# Substitutions in a nanobody against a 4'-phosphopantetheinyl transferase domain

The target is a 4'-phosphopantetheinyl transferase domain-containing protein from Bacteroidota.

Target sequence: MLIRKDYFDNGSLMGIWKMDESIDELLKLFPPSIRSEADNYINSIGSKRRVIEWLSTRIMLFELLGEIKIIQNHEDGKPYLADNSYHISISHTKDHAAILLNKVYPVGIDIEIKSDRVEKLAYKFISENEYIDPEKKILHQLLHWSAKECMFKLINAQGIDFKKHLFIHKFTPSQNGIITATEYRTKETRTYNLHYEIHPEYVLTWVVDTLKN

Starting nanobody, numbered sequentially: EVQLVESGGGLVQPGGSLRLSCAASGFTFDGDDIIGWVRRAPGKGEELVARILLRIDLTSYADSVKGRFTISADISKNTAYLQMNSLRVEDTAVYYCAKTDSSDFFYDDEFDYWGQGTLVTVSS

Predicted starting complex, target first:
Amino acid sequence: MLIRKDYFDNGSLMGIWKMDESIDELLKLFPPSIRSEADNYINSIGSKRRVIEWLSTRIMLFELLGEIKIIQNHEDGKPYLADNSYHISISHTKDHAAILLNKVYPVGIDIEIKSDRVEKLAYKFISENEYIDPEKKILHQLLHWSAKECMFKLINAQGIDFKKHLFIHKFTPSQNGIITATEYRTKETRTYNLHYEIHPEYVLTWVVDTLKN
Amino acid sequence: EVQLVESGGGLVQPGGSLRLSCAASGFTFDGDDIIGWVRRAPGKGEELVARILLRIDLTSYADSVKGRFTISADISKNTAYLQMNSLRVEDTAVYYCAKTDSSDFFYDDEFDYWGQGTLVTVSS
């Protein structure tokens, strides 16, 4: 079910879908004109969860735009629309799917379930020079990961090391805010301002790359 | 069609080493892929022994294999590997290569695609 549809001043359109539906319920919502593509995908994959994610993402895209768009993937896994009408970014948890669209600017979105699993792996992607609030340690580590995922989606380069090449400037987590981050992988050495929100079940980060003029 | 084909299994003495390979066909590995090795020993359930997120070489291991097993991938060869060192009798299992397109590394051990498995037997 579409639980969020927001239009921002920079021309971005965001959707959040809570994936509570069965496959049969999703198929009833699926645009009839591309139903054969859905049937082919379902027959080619053994994962019920992947089917739910695949269907939910396409239904949400149709509800956001009011027209059918075909999602394709680059070799690096990044999605794009076949007709290039929008820049798109997609992210999932087990329970939620997120889409961010913009006609003009490249976009990144990341949605992460709140989990303590990040703590044991944080040393692989957070450097000693990056600040972690000891009172909000796990949540702050997850926000670092999520912000770096968003940056990764914008950076067109190979061999990105999250710890070495991506730096999150100091911030203190609140219910929402801005994360400033710098990449050191490209010649431009670009700095991004990412939005974040903390929800009961997940954290959400996104970015619109308005610097690409 | 997505296919994963494991190789490199066999019989080995305790303390020995094996290198398992997982070749992909029908698709090309990319940075969003999470590749895992799962084993099933006789009379036991499935154990996720190792996984890797390809875009940043982020790895995770089961406690039972930490320091002994190493997961890696070579995207140019469309192949993932499991280097198994200091093998023990309890490492005897069928080893499966598995893949998911999800980038959610921290919360989920589910895989979308599975290989047929390769038998590893560790005995004296």

All structures and effects on binding described here are computational predictions, not measurements.

## Round 1: G31->R/D104->S

G31->R/D104->S ranks about level with the starting design and is not kept. In CDR1, arginine hydrogen-bonds to the backbone of target D76, which glycine only grazes. In CDR3, serine removes a negative charge near target E112. Both changes look favorable, so the contacts do not explain the tie.

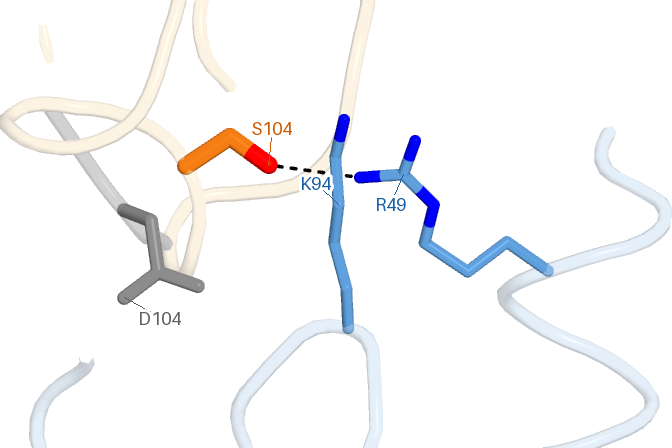
D104->S near target R49 and K94, with the old binder laid onto the new pose, the old side chain gray, the new orange and target residues blue. Here and below, any dashes link polar atoms that lie close in one sampled model; the text follows the consensus of the predictions, so the two can differ.

## Round 2: Y107->S/E110->Y

Y107->S/E110->Y ranks higher and becomes the best design so far. In CDR3, serine keeps contact with target I113 but gives up K94. Tyrosine at 110 trades a salt bridge with target R49 for packing against it and a hydrogen bond to S47, while binder D104 gains a salt bridge to target R50. A polar ring may suit this patch better than an acid, though neither substitution is tested alone.

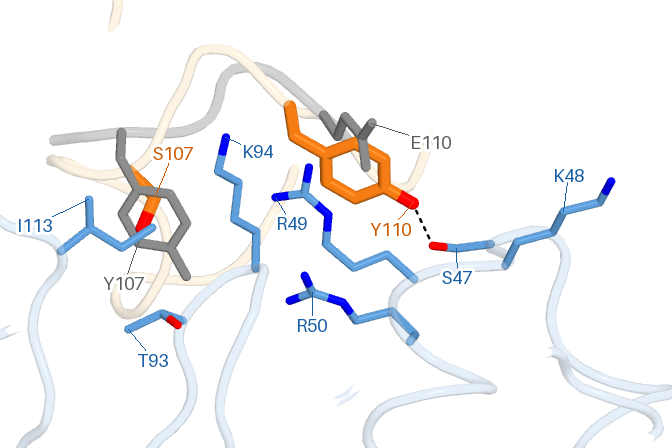
Y107->S/E110->Y beside target S47, R49, K94 and I113.

## Round 3: R55->L/S107->W

With R55->L/S107->W, the design ranks lower, and the pair is dropped. Leucine in CDR2 lies against target F152 and F162 but cannot make arginine's salt bridge to E149. Tryptophan reaches beyond target I113 to S115 and R117. The pose shifts, possibly to accommodate the added bulk, and binder T59 loses its hydrogen bonds to target K124.

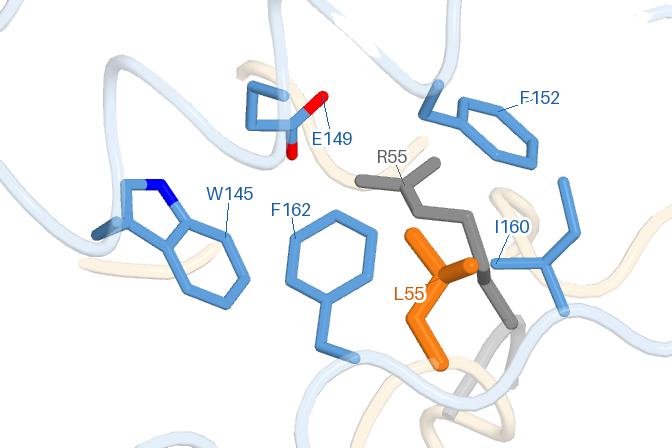
R55->L among target W145, E149, F152 and F162.

## Round 4: D101->E/F106->Q

D101->E/F106->Q, both in CDR3, ranks far lower and is discarded. The longer acid reaches target R50 to form a salt bridge. Glutamine retains the backbone hydrogen bond to target S115 but loses phenylalanine's packing against R117, L121 and W145. Removing an aromatic ring from this largely hydrophobic site is the likelier cause.

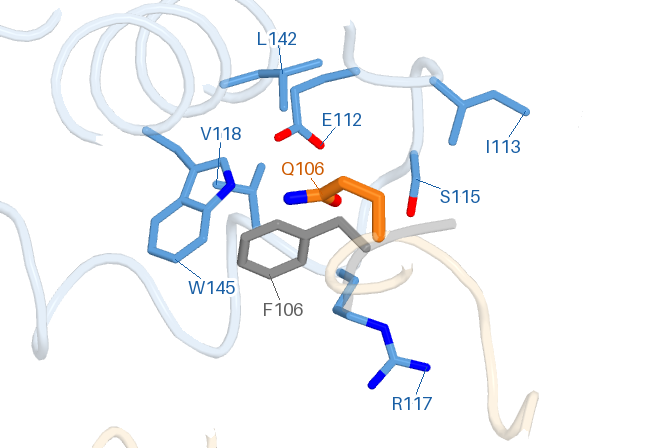
F106->Q with target S115, R117, V118, L142 and W145.

## Round 5: D109->N/Y110->D

The pair D109->N/Y110->D ranks lower and is set aside. Neutral asparagine loses the salt bridge to target R117. Aspartate at 110 pairs with target R49 and K94 but forfeits the hydrogen bond to S47, and binder D108 loses its own bridge to target R49. The new charge pairs apparently fail to repay these losses along CDR3.

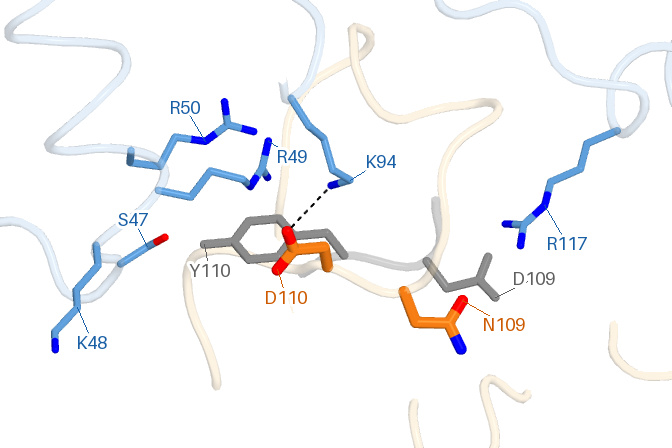
D109->N/Y110->D near target S47, R49, K94 and R117.

## Round 6: D30->N/S107->Y

D30->N/S107->Y leaves the ranking essentially unchanged and is not adopted. Asparagine in CDR1 merely brushes target E75, where aspartate has no lasting contact. The restored tyrosine at 107 adds hydrogen bonds to target K94 and R117 without evident benefit, suggesting that this position tolerates either serine or tyrosine.

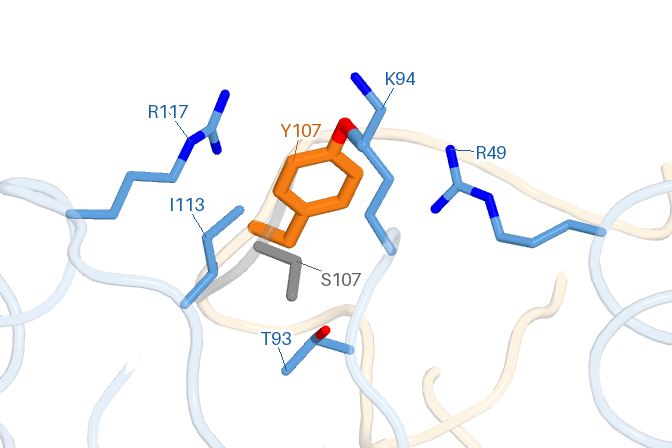
S107->Y beside target K94, I113 and R117.

## Round 7: G31->L/L58->Y

G31->L/L58->Y ranks higher, and both substitutions are carried forward. Leucine gives CDR1 a hydrophobic contact with target F152 that glycine lacks. In CDR2, tyrosine keeps target K124 and exchanges W145 for K120, L121 and Y123. Binder L53 and I56 also settle against target L121, although binder T59 loses its hydrogen bonds to K124. Broader packing by either loop, or both, may explain the gain.

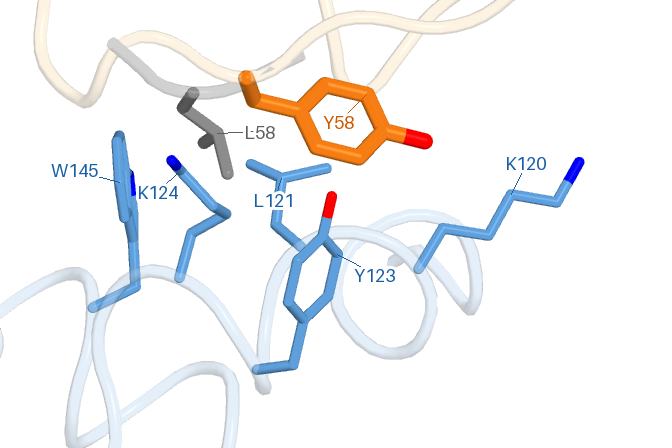
L58->Y with target K120, L121, Y123, K124 and W145.

## Round 8: L31->V/D108->E

L31->V/D108->E ranks lower than the best design so far and is dropped. Valine still touches target F152. Glutamate in CDR3, however, loses aspartate's salt bridge to target R49 and its backbone hydrogen bond to R117. Since the charge is unchanged, side-chain length may matter at 108, though the smaller valine could also contribute.

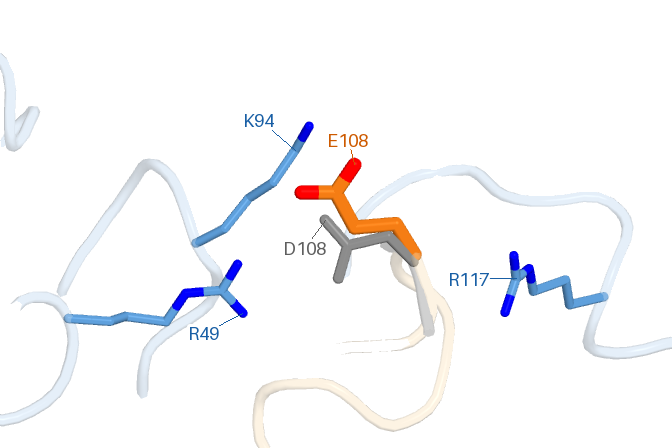
D108->E near target R49, K94 and R117.

## Round 9: R55->M/Y58->N

A far lower ranking follows R55->M/Y58->N, which is discarded. Methionine removes the charge that pairs with target E149, and asparagine removes the ring that lies against target K120, L121, Y123 and K124. The binder cannot be placed reliably, so its new contacts are unknown.

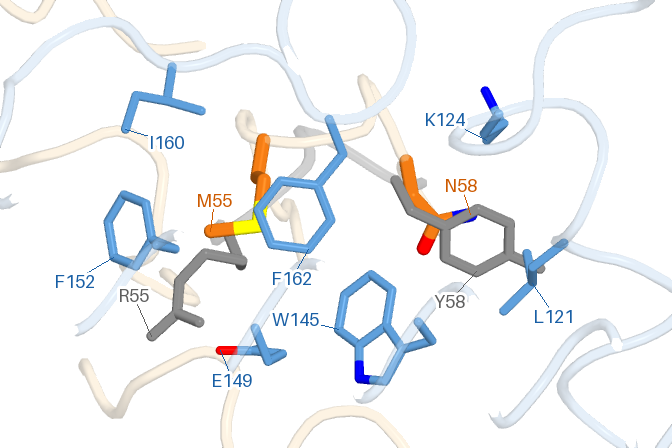
R55->M/Y58->N with target L121, K124, E149 and F152.

## Round 10: I56->L/Y58->I

I56->L/Y58->I ranks far lower and is not retained. Leucine holds target W145 and F162 but releases L121 and K124, while isoleucine keeps only K124 of tyrosine's partners. Binder L31 and L53 lose packing too. Hydrophobic character alone seems insufficient in CDR2, where shape probably determines how well the loop covers the target helix.

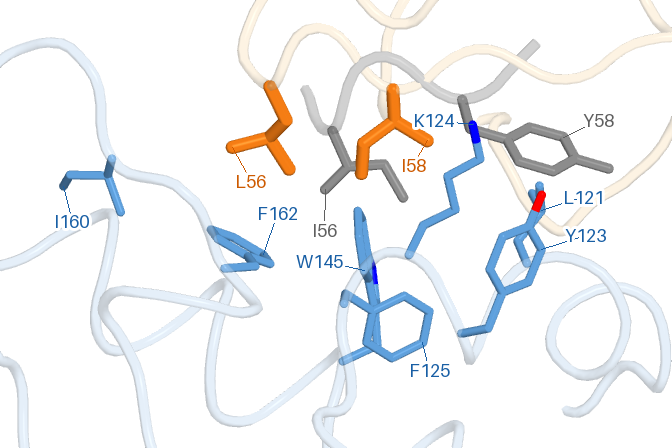
I56->L/Y58->I among target L121, Y123, K124, W145 and F162.

## Round 11: T100->D/F105->D

The design carrying T100->D/F105->D ranks far lower and is rejected. At 100, a salt bridge replaces the hydrogen bond to target R50. At 105, aspartate abandons packing against target L121 and brings a negative charge near E149. Neighboring binder D104 also loses its bridges to target R49 and R50. Repulsion and lost contacts plausibly outweigh the charge pairs gained.

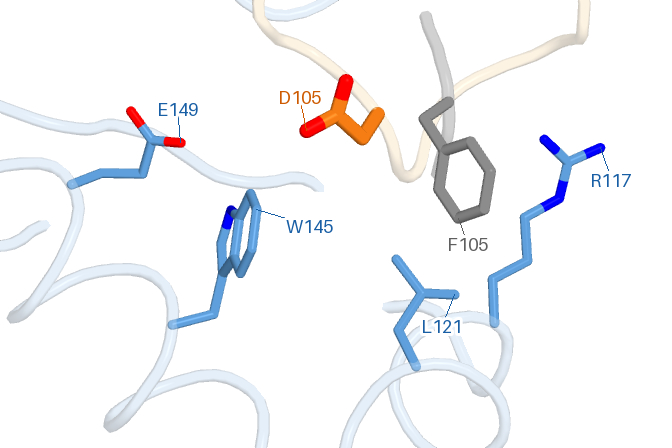
F105->D beside target R117, L121, W145 and E149.

## Round 12: R55->I/I56->V

R55->I/I56->V ranks about the same, leaving the best design so far in place. Isoleucine at 55 loses the salt bridge to target E149 but keeps F152 and F162 and adds W145. Valine at 56 preserves its predecessor's contacts. The bridge therefore appears dispensable in this combination, perhaps because packing against the aromatic rings compensates.

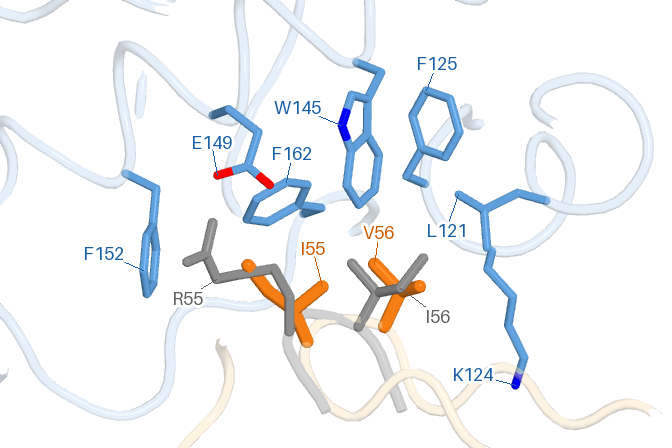
R55->I/I56->V among target L121, W145, E149, F152 and F162.

## Round 13: I56->V/S102->R

I56->V/S102->R ranks higher and takes over as the best design so far. Valine again keeps target L121, K124, W145 and F162. In CDR3, arginine replaces a serine with no stable partner and forms salt bridges with target D110, E112 and E149, despite the nearby positive K153. Complementing this acidic cluster probably drives the gain, although a contribution from valine cannot be excluded.

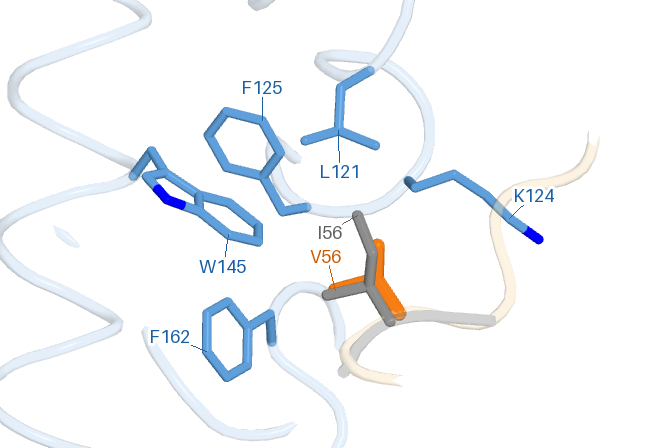
I56->V with target L121, K124, W145 and F162.

## Round 14: D57->Q/Y58->F

With D57->Q/Y58->F, the design ranks far lower, and neither substitution is kept. Position 57 loses its backbone hydrogen bond to target K124. Phenylalanine leaves target K120 and Y123 for F125 and W145, and the pose shifts, taking binder L31 off target F152. Without its hydroxyl, the ring may prefer a more hydrophobic site, but the loss of aspartate could equally disturb CDR2.

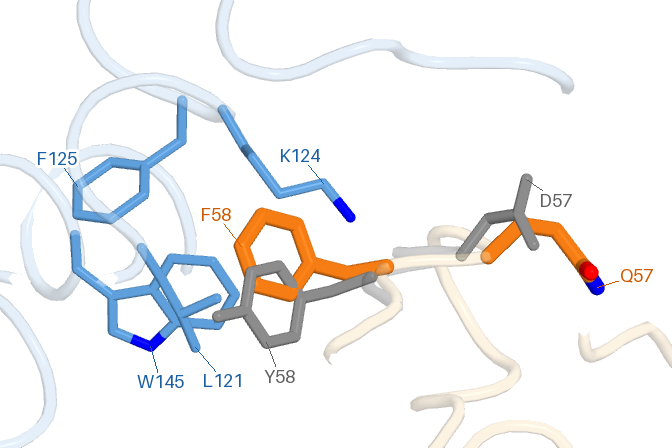
D57->Q/Y58->F near target L121, K124, F125 and W145, with the old binder laid onto the new pose.

## Round 15: R102->N/D112->L

R102->N/D112->L ranks lower and is dropped. Asparagine offers only a hydrogen bond to target E149 in place of arginine's salt bridges. Leucine at binder position 112 touches target R49 but loses aspartate's hydrogen bond to S47 and salt bridge to R50. Both substitutions remove complementary charges from CDR3, so either could account for the decline.

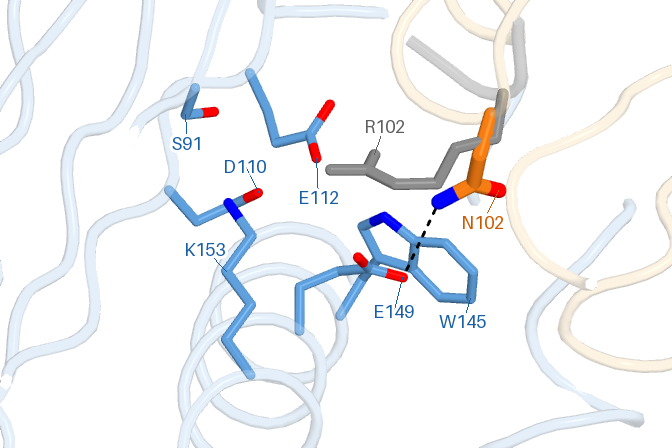
R102->N beside target D110, E112, E149 and K153.

## The resulting design and the target's preferences

The best design overall comes from round 13 and ranks far higher than the start. It carries G31->L/I56->V/L58->Y/S102->R/Y107->S/E110->Y, and its interface is predicted with confidence.

Final sequence: EVQLVESGGGLVQPGGSLRLSCAASGFTFDLDDIIGWVRRAPGKGEELVARILLRVDYTSYADSVKGRFTISADISKNTAYLQMNSLRVEDTAVYYCAKTDRSDFFSDDYFDYWGQGTLVTVSS

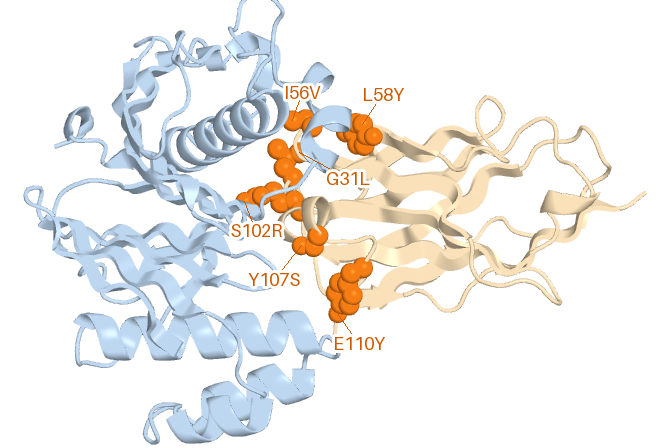
The final complex, with the target pale blue, the binder pale orange and side chains that differ from the start as orange spheres.

Because substitutions come in pairs, individual preferences remain inferences. The predictions favor a binder that covers target L121, W145, F152 and F162 with well-fitting nonpolar groups: leucine at 31, valine or isoleucine at 56, tyrosine at 58 beside D57, and phenylalanines at 105 and 106. They also favor matching each charged patch locally, with binder R102 facing the target's acidic cluster, and binder D104, D108, D109 and D112 facing target R49, R50 and R117. Tyrosine at 110 appears to suit target S47 and R49. There is some latitude at 55 (arginine or isoleucine) and 107 (serine or tyrosine).

The predictions disfavor pairs that put polar residues at 105 or 106, replace binder Y58, lengthen D108 or neutralize positions 102, 109 or 112. Even a conservative exchange can lower predicted binding when it disturbs the contacts of neighboring residues.